Biochemist: How does a binder cover exposed hydrophobic side chains while also accommodating the charged groups around them? That is the problem on this DUF3874 domain-containing protein from Paraprevotella, and we start from an 88-residue minibinder.

Target, possibly one domain of the protein: CPAEEAFARHFRAARPDEEALSVSLPELIALLRKRQPGTLTSIGMQEFSRALVAAGVERRHTEKGNRYQIVPLKTSNSYNQHFCKKS

Starting binder: MEEFKFTIEELLDVLREEHRGVLENLEENGISGDDLEILEEIAEIFKTAKDSDEAQERLDAIKDRIDNEEVKFYYENVADFWNVLEDQ

The predicted pose of the binder on its target:
Amino acid sequence: CPAEEAFARHFRAARPDEEALSVSLPELIALLRKRQPGTLTSIGMQEFSRALVAAGVERRHTEKGNRYQIVPLKTSNSYNQHFCKKS
Amino acid sequence: MEEFKFTIEELLDVLREEHRGVLENLEENGISGDDLEILEEIAEIFKTAKDSDEAQERLDAIKDRIDNEEVKFYYENVADFWNVLEDQ
Repeated sequence: CPAEEAFARHFRAARPDEEALSVSLPELIALLRKRQPGTLTSIGMQEFSRALVAAGVERRHTEKGNRYQIVPLKTSNSYNQHFCKKS
Repeated sequence: MEEFKFTIEELLDVLREEHRGVLENLEENGISGDDLEILEEIAEIFKTAKDSDEAQERLDAIKDRIDNEEVKFYYENVADFWNVLEDQ
């Protein structure tokens, strides 16, 4: 899933007691497209949502809609990609 | 603010692409006119609602008629769009 790979490059799931960005799925896709222009053109939104939840991202069903609890990566992303690749 | 901001136009583009993808999915799966009709009602609300209150009221009126999983997900994303605008 290209969107899941793009997510992992720029974000991670928030930990339970961590302050997080709480974004809707369209907001998240817009953010990823800004980071990776021209590479996320045919996104299966339901598939992406399932992949996020499977990867540990909390999806909250709020009175204002579905919100995903994520944290931006600013450092050390290469370590995570490296380990994921070996696993 | 950081690179984590986006414009309304960028959100609109995402939702337009989702609408197209759902329509293609319905056509691929031979889905009946009921699901197509609901899809188009959601898209019409998205295009014509003037604010979050109007959009939410119209979306709530059709929520229980949505049976198709892809149409349901589009509905949720359209609702999320209006809630994002209201929270600004």

Structural biologist: Every structure and binding effect we discuss is computed, not measured. The binder's opening loop lies against target Phe11 and Leu31, while its first and fourth helices cover target Pro26 and Met45. The target's Arg33, Lys34 and Lys64 border the site. Each mutant is built on, and compared with, the working design, meaning the best so far.

Biochemist: What does F4L+N83Y do? Binder Phe4 touches target Phe11, Leu31 and Pro72, and binder Asn83 rests on target Lys64 and hydrogen-bonds to its backbone.

Structural biologist: Predicted affinity increases, so both swaps stay. Leu4 settles against target Leu21, Val23 and Leu31, and Tyr83 keeps the lysine contact without the hydrogen bond. Binder Lys5 gains a backbone hydrogen bond to target Lys34, so the loop may sit better, though either swap could be responsible.

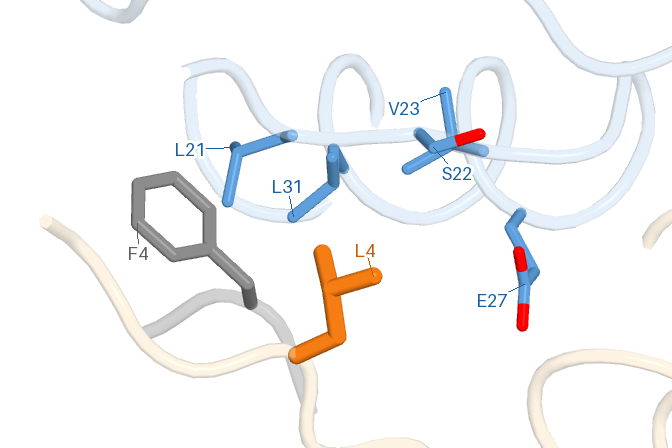
F4L near target Leu21, Val23 and Leu31, with the old binder overlaid on the new pose, the old side chain gray, the new orange and target residues blue. Here and below, any dashes link polar atoms that lie close in one sampled model; only those that persist from model to model count as bonds in the text.

Biochemist: And F6V+G21I? Phe6 lies on target Glu27, Ala30 and Leu31, while Gly21 only grazes target Ser42.

Structural biologist: This mutant is predicted to bind better and becomes the working design. Val6 keeps the same partners, and Ile21 reaches target Gly44. Binder Val14 and Leu15 now meet target Met45, although binder Glu18 loses some hydrogen bonds to the target backbone. Broader hydrophobic coverage may outweigh that loss.

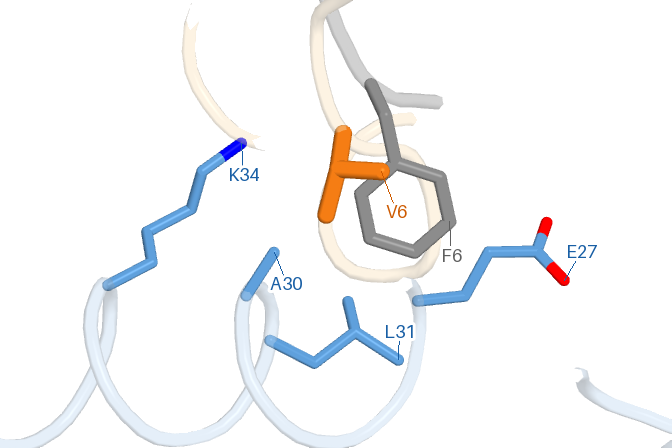
F6V beside target Glu27, Ala30, Leu31 and Lys34.

Biochemist: What about L11F+E18T? Leu11 covers target Pro26 and Glu27. Glu18 lies along target Gly44 and Met45, hydrogen-bonding to the methionine's backbone.

Structural biologist: It scores far below the working design and is dropped. No reliable binding arrangement emerges, so there are no new contacts to explain the result.

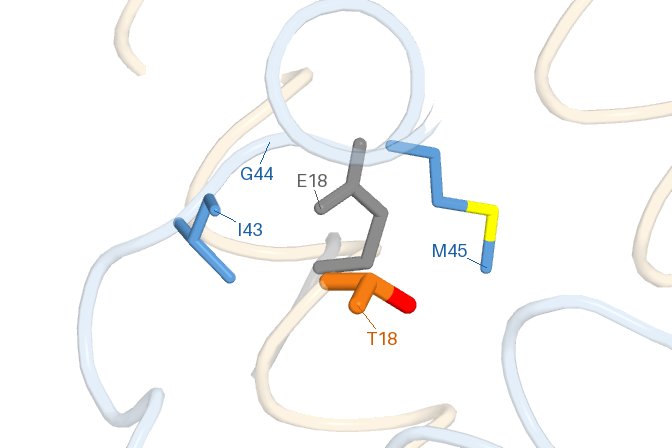
E18T with target Ile43, Gly44 and Met45.

Biochemist: How does E10L+E76D+N77Y fare? Glu10 forms a salt bridge with target Lys34, Glu76 hydrogen-bonds to target Asn66, and Asn77 touches target Pro26 and Met45.

Structural biologist: The predicted effect is strongly negative, and nothing is kept. The binder's placement becomes uncertain. Removing a charge pair or crowding the interface with tyrosine could each hurt, but these are guesses.

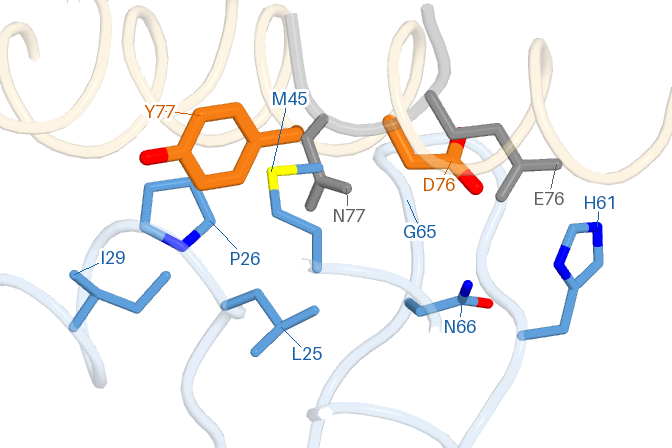
N77Y+E76D near target Pro26, Met45 and Asn66.

Biochemist: Take L11F+V84Q. Leu11 and Val84 both contact target Glu27, and the leucine also covers target Pro26.

Structural biologist: Predicted affinity decreases, so the working design stands. Phe11 keeps leucine's partners and Gln84 hydrogen-bonds to target Ser24, but binder Leu15 leaves target Met45 and binder Asp80 loses its bond to the backbone of target Asn66. Since Phe11 allows a defined complex here, E18T may have contributed to the earlier collapse.

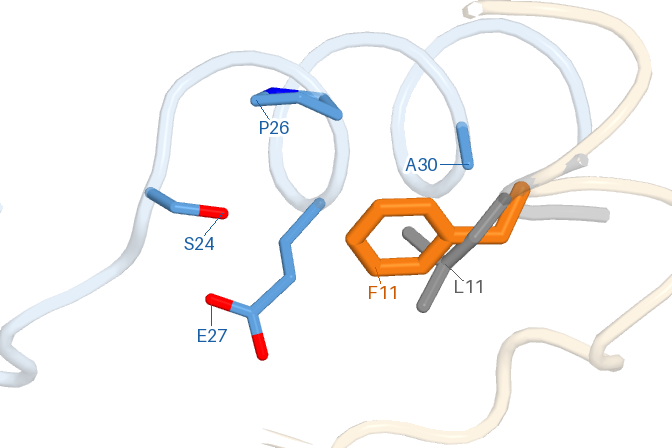
L11F beside target Ser24, Pro26, Glu27 and Ala30.

Biochemist: What happens with E3Q+V6F? Glu3 holds target Arg35 by a salt bridge and a backbone hydrogen bond, and Val6 meets target Glu27, Ala30 and Leu31.

Structural biologist: The pair is predicted to destabilize the complex and is set aside. Gln3 finds no lasting partner. Phe6 adds target Lys34 and other contacts appear, yet binder Leu15 again leaves target Met45. Either the lost charge pair or the bulkier ring could be the cost.

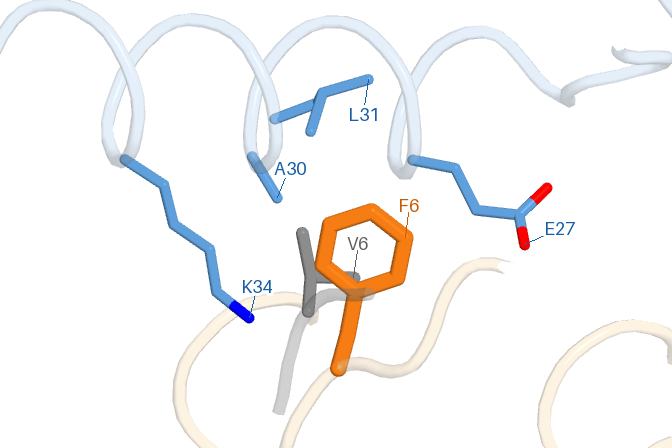
V6F with target Glu27, Ala30, Leu31 and Lys34.

Biochemist: And E18F+R20T+F73N? Glu18 bonds to the backbone of target Met45, Arg20 brushes target Thr41, and Phe73 sits among target Leu25, Met45, Gln46 and Ser49.

Structural biologist: It is predicted to bind worse, so none carries forward. Phe18 touches target Ile29 and Met45, but its ring cannot make that hydrogen bond. Thr20 has no stable contact, and Asn73 retains only target Met45 and Gln46. Binder Val14 and Leu15 both leave the methionine, suggesting poorer burial of this patch.

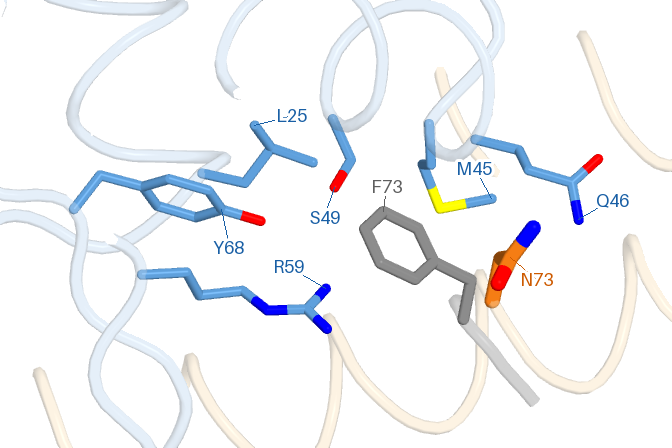
F73N among target Leu25, Met45, Gln46 and Ser49.

Biochemist: What of K5D+E17N? Lys5 bonds through its backbone to target Lys34, and Glu17 just skims target Arg33 and Thr41.

Structural biologist: This mutant scores above the working design and replaces it. Asp5 keeps the backbone bond and adds a salt bridge to target Lys34, while Asn17 hydrogen-bonds to the backbone of target Thr41. Turning a like charge into an opposite one plausibly helps, though the swaps are not separated.

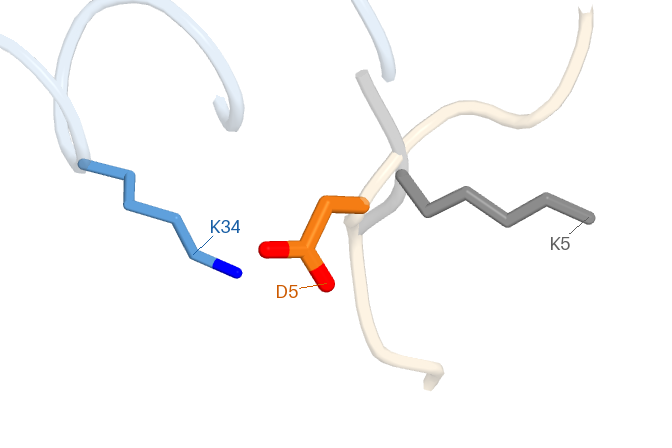
K5D beside target Lys34.

Biochemist: How about E18D+E70Y? Glu18 still lies along target Gly44 and Met45, and Glu70 hardly reaches target Gln46.

Structural biologist: The predicted effect is negative, and the pair is dropped. Asp18 keeps the bond to the backbone of target Met45 but loses the glycine contact. Tyr70 leans on target Gln46, and binder Asn77 leaves target Pro26. With gains elsewhere too, the contacts give no clear cause.

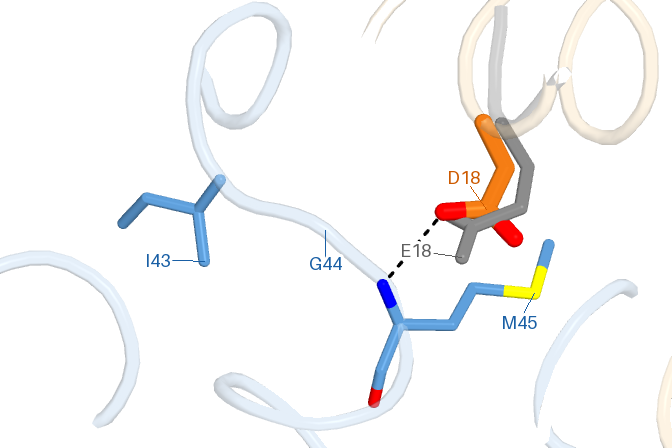
E18D near target Ile43, Gly44 and Met45.

Biochemist: Consider E18L+D80R. Glu18 has those same partners, and Asp80 lightly touches target Lys64, Gly65 and Asn66.

Structural biologist: Predicted affinity decreases sharply, leaving the working design in place. The complex cannot be modelled with confidence. Leucine's side chain cannot accept a hydrogen bond, and arginine brings positive charge toward target Lys64, so either might be at fault.

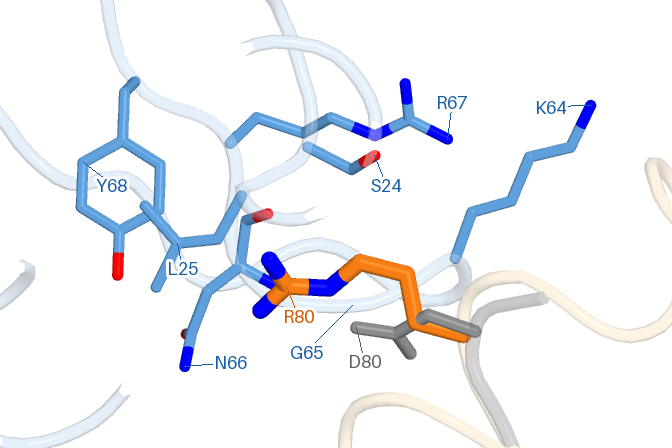
D80R overlaid on the earlier design's pose, near target Lys64, Gly65 and Asn66.

Biochemist: What does E2S+E69D+D87S give? Glu2 grazes target Leu21, Glu69 grazes target Gln46, and Asp87 forms a salt bridge with target Lys64.

Structural biologist: Predicted affinity is essentially unchanged, and the swaps are not adopted. Ser2 and Ser87 make no persistent contact, and Asp69 stays marginal. The lost salt bridge may be worth little, as is common for charge pairs exposed to water.

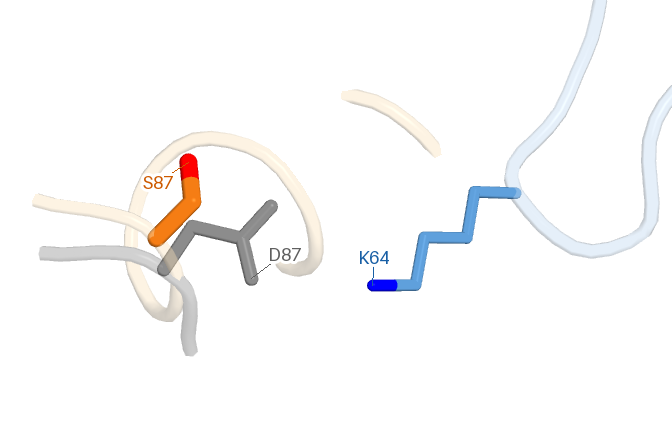
D87S beside target Lys64.

Biochemist: And D13E+E69W? Asp13 is just within reach of target Arg33, as Glu69 is of target Gln46.

Structural biologist: It scores below the working design and is discarded. Glu13 remains peripheral, Trp69 rests on target Gln46, and binder Val14 regains target Met45. These gains do not explain the decline, though a large ring beside a polar residue may be poorly buried.

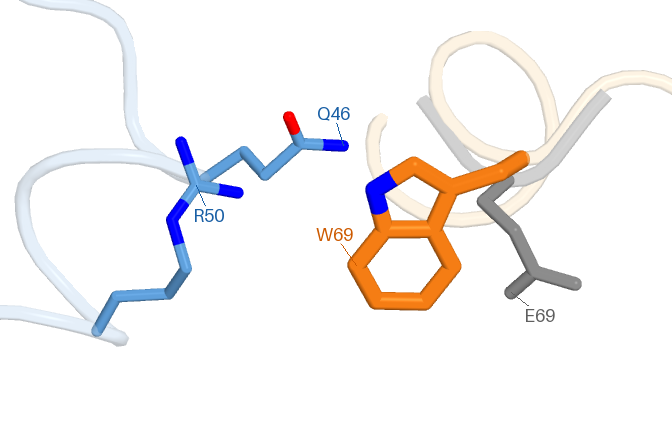
E69W near target Gln46 and Arg50.

Biochemist: What about E2S+E3K+E18D? Glu2 skims target Leu21, Glu3 by now has no regular partner, and Glu18 contacts target Gly44 and Met45.

Structural biologist: Together they are predicted to stabilize the complex, and all are kept. Ser2 and Lys3 make no lasting contacts, while Asp18 preserves the bond to the backbone of target Met45. Binder Ile21 gains target Ile43, and binder Asp80 gains target Lys64. E18D also appears in a losing mutant, so its companions seem to matter, for reasons the contacts leave unclear.

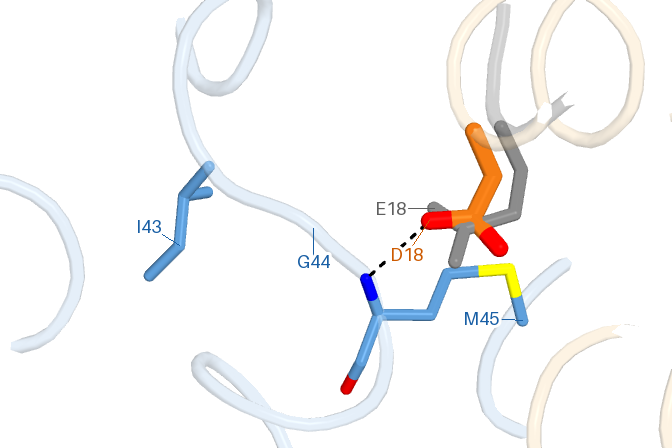
E18D with target Ile43, Gly44 and Met45.

Biochemist: How does L11M+N17D+S52A do? Leu11 covers target Pro26 and Glu27, Asn17 bonds to the backbone of target Thr41, and Ser52 has no consistent target contact.

Structural biologist: The predicted effect is positive, making this the working design. Met11 keeps leucine's partners, Asp17 trades the hydrogen bond for a salt bridge with target Arg33, and Ala52 stays unengaged. Binder Leu4 adds target Leu28, and binder Val14 adds target Arg33 and Met45. Charge pairing and methionine's flexibility may both improve the fit.

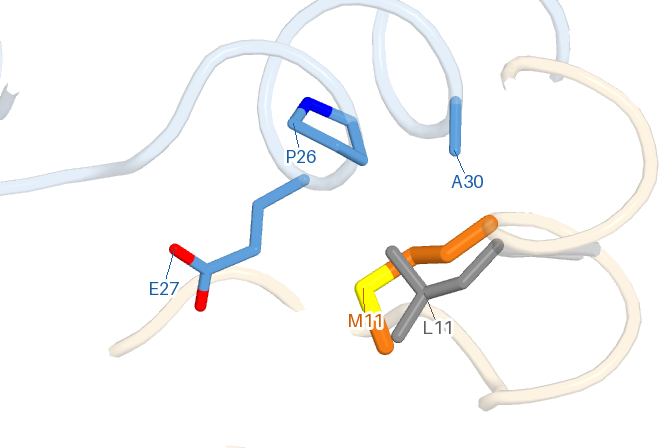
L11M beside target Pro26, Glu27 and Ala30.

Biochemist: And L4K+E69D? Leu4 nestles among target Phe11, Val23, Glu27, Leu28 and Leu31, while Glu69 brushes target Gln46.

Structural biologist: This mutant is predicted to bind worse and is not kept. Lys4 holds none of those contacts, and Asp69 remains marginal. E69D also occurs in the neutral mutant, so I suspect the cost of putting a charge into a largely hydrophobic patch.

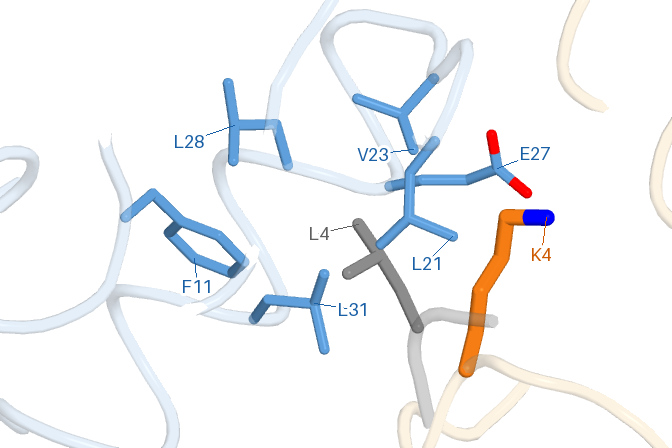
L4K among target Phe11, Val23, Leu28 and Leu31.

Biochemist: What comes of M1W+E69S+F73Y? Met1 has no settled partner, Glu69 skims target Gln46, and Phe73 lies against target Leu25, Met45, Gln46 and Ser49.

Structural biologist: It is predicted to destabilize the complex greatly and is dropped. Trp1 stays unengaged and Ser69 marginal. Tyr73 keeps the ring's contacts and hydrogen-bonds to target Ser49 and Tyr68, but binder Val14 and Leu15 leave target Pro26, and binder Asp80 leaves target Lys64. Accommodating the hydroxyl may shift the binder, although that swap is never tested alone.

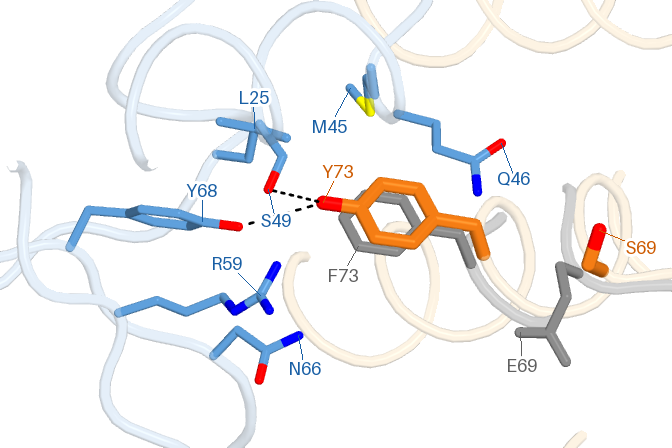
F73Y+E69S near target Leu25, Met45, Gln46, Ser49 and Tyr68.

Biochemist: Which design is best overall?

Structural biologist: The one carrying E2S+E3K+F4L+K5D+F6V+L11M+E17D+E18D+G21I+S52A+N83Y relative to the start. It is predicted to bind far better than the starting binder, with a confidently modelled interface.

Final binder: MSKLDVTIEEMLDVLRDDHRIVLENLEENGISGDDLEILEEIAEIFKTAKDADEAQERLDAIKDRIDNEEVKFYYENVADFWYVLEDQ

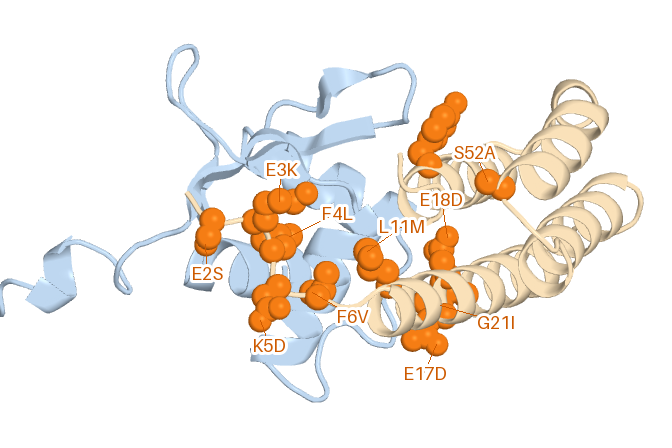
The whole final complex, with the target pale blue, the binder pale orange and side chains that differ from the start as orange spheres.

Biochemist: So what does this target want from a binder?

Structural biologist: The swaps come in groups, so individual preferences are inferences. The predictions favor modest aliphatic side chains at binder positions 4 and 6, against the patch around target Leu31. They favor binder Met11, Val14 and Leu15 over target Pro26, Ile21 along the target loop at Ile43, and Phe73 against target Leu25 and Met45.

Around that core, they favor acidic binder residues at 5 and 10 near target Lys34 and at 17 near target Arg33, plus aspartate or glutamate at 18 to hydrogen-bond to the backbone of target Met45. Binder Asp80 and Tyr83 lie against target Lys64.

They disfavor mutants carrying lysine at binder position 4, phenylalanine at 6 or 11, an uncharged residue at 18, asparagine or tyrosine at 73, or arginine at 80. Mutants with large rings at 69 or 70 also score lower, so preserving the hydrophobic core and matching the surrounding charges looks more useful than adding contacts at the edge.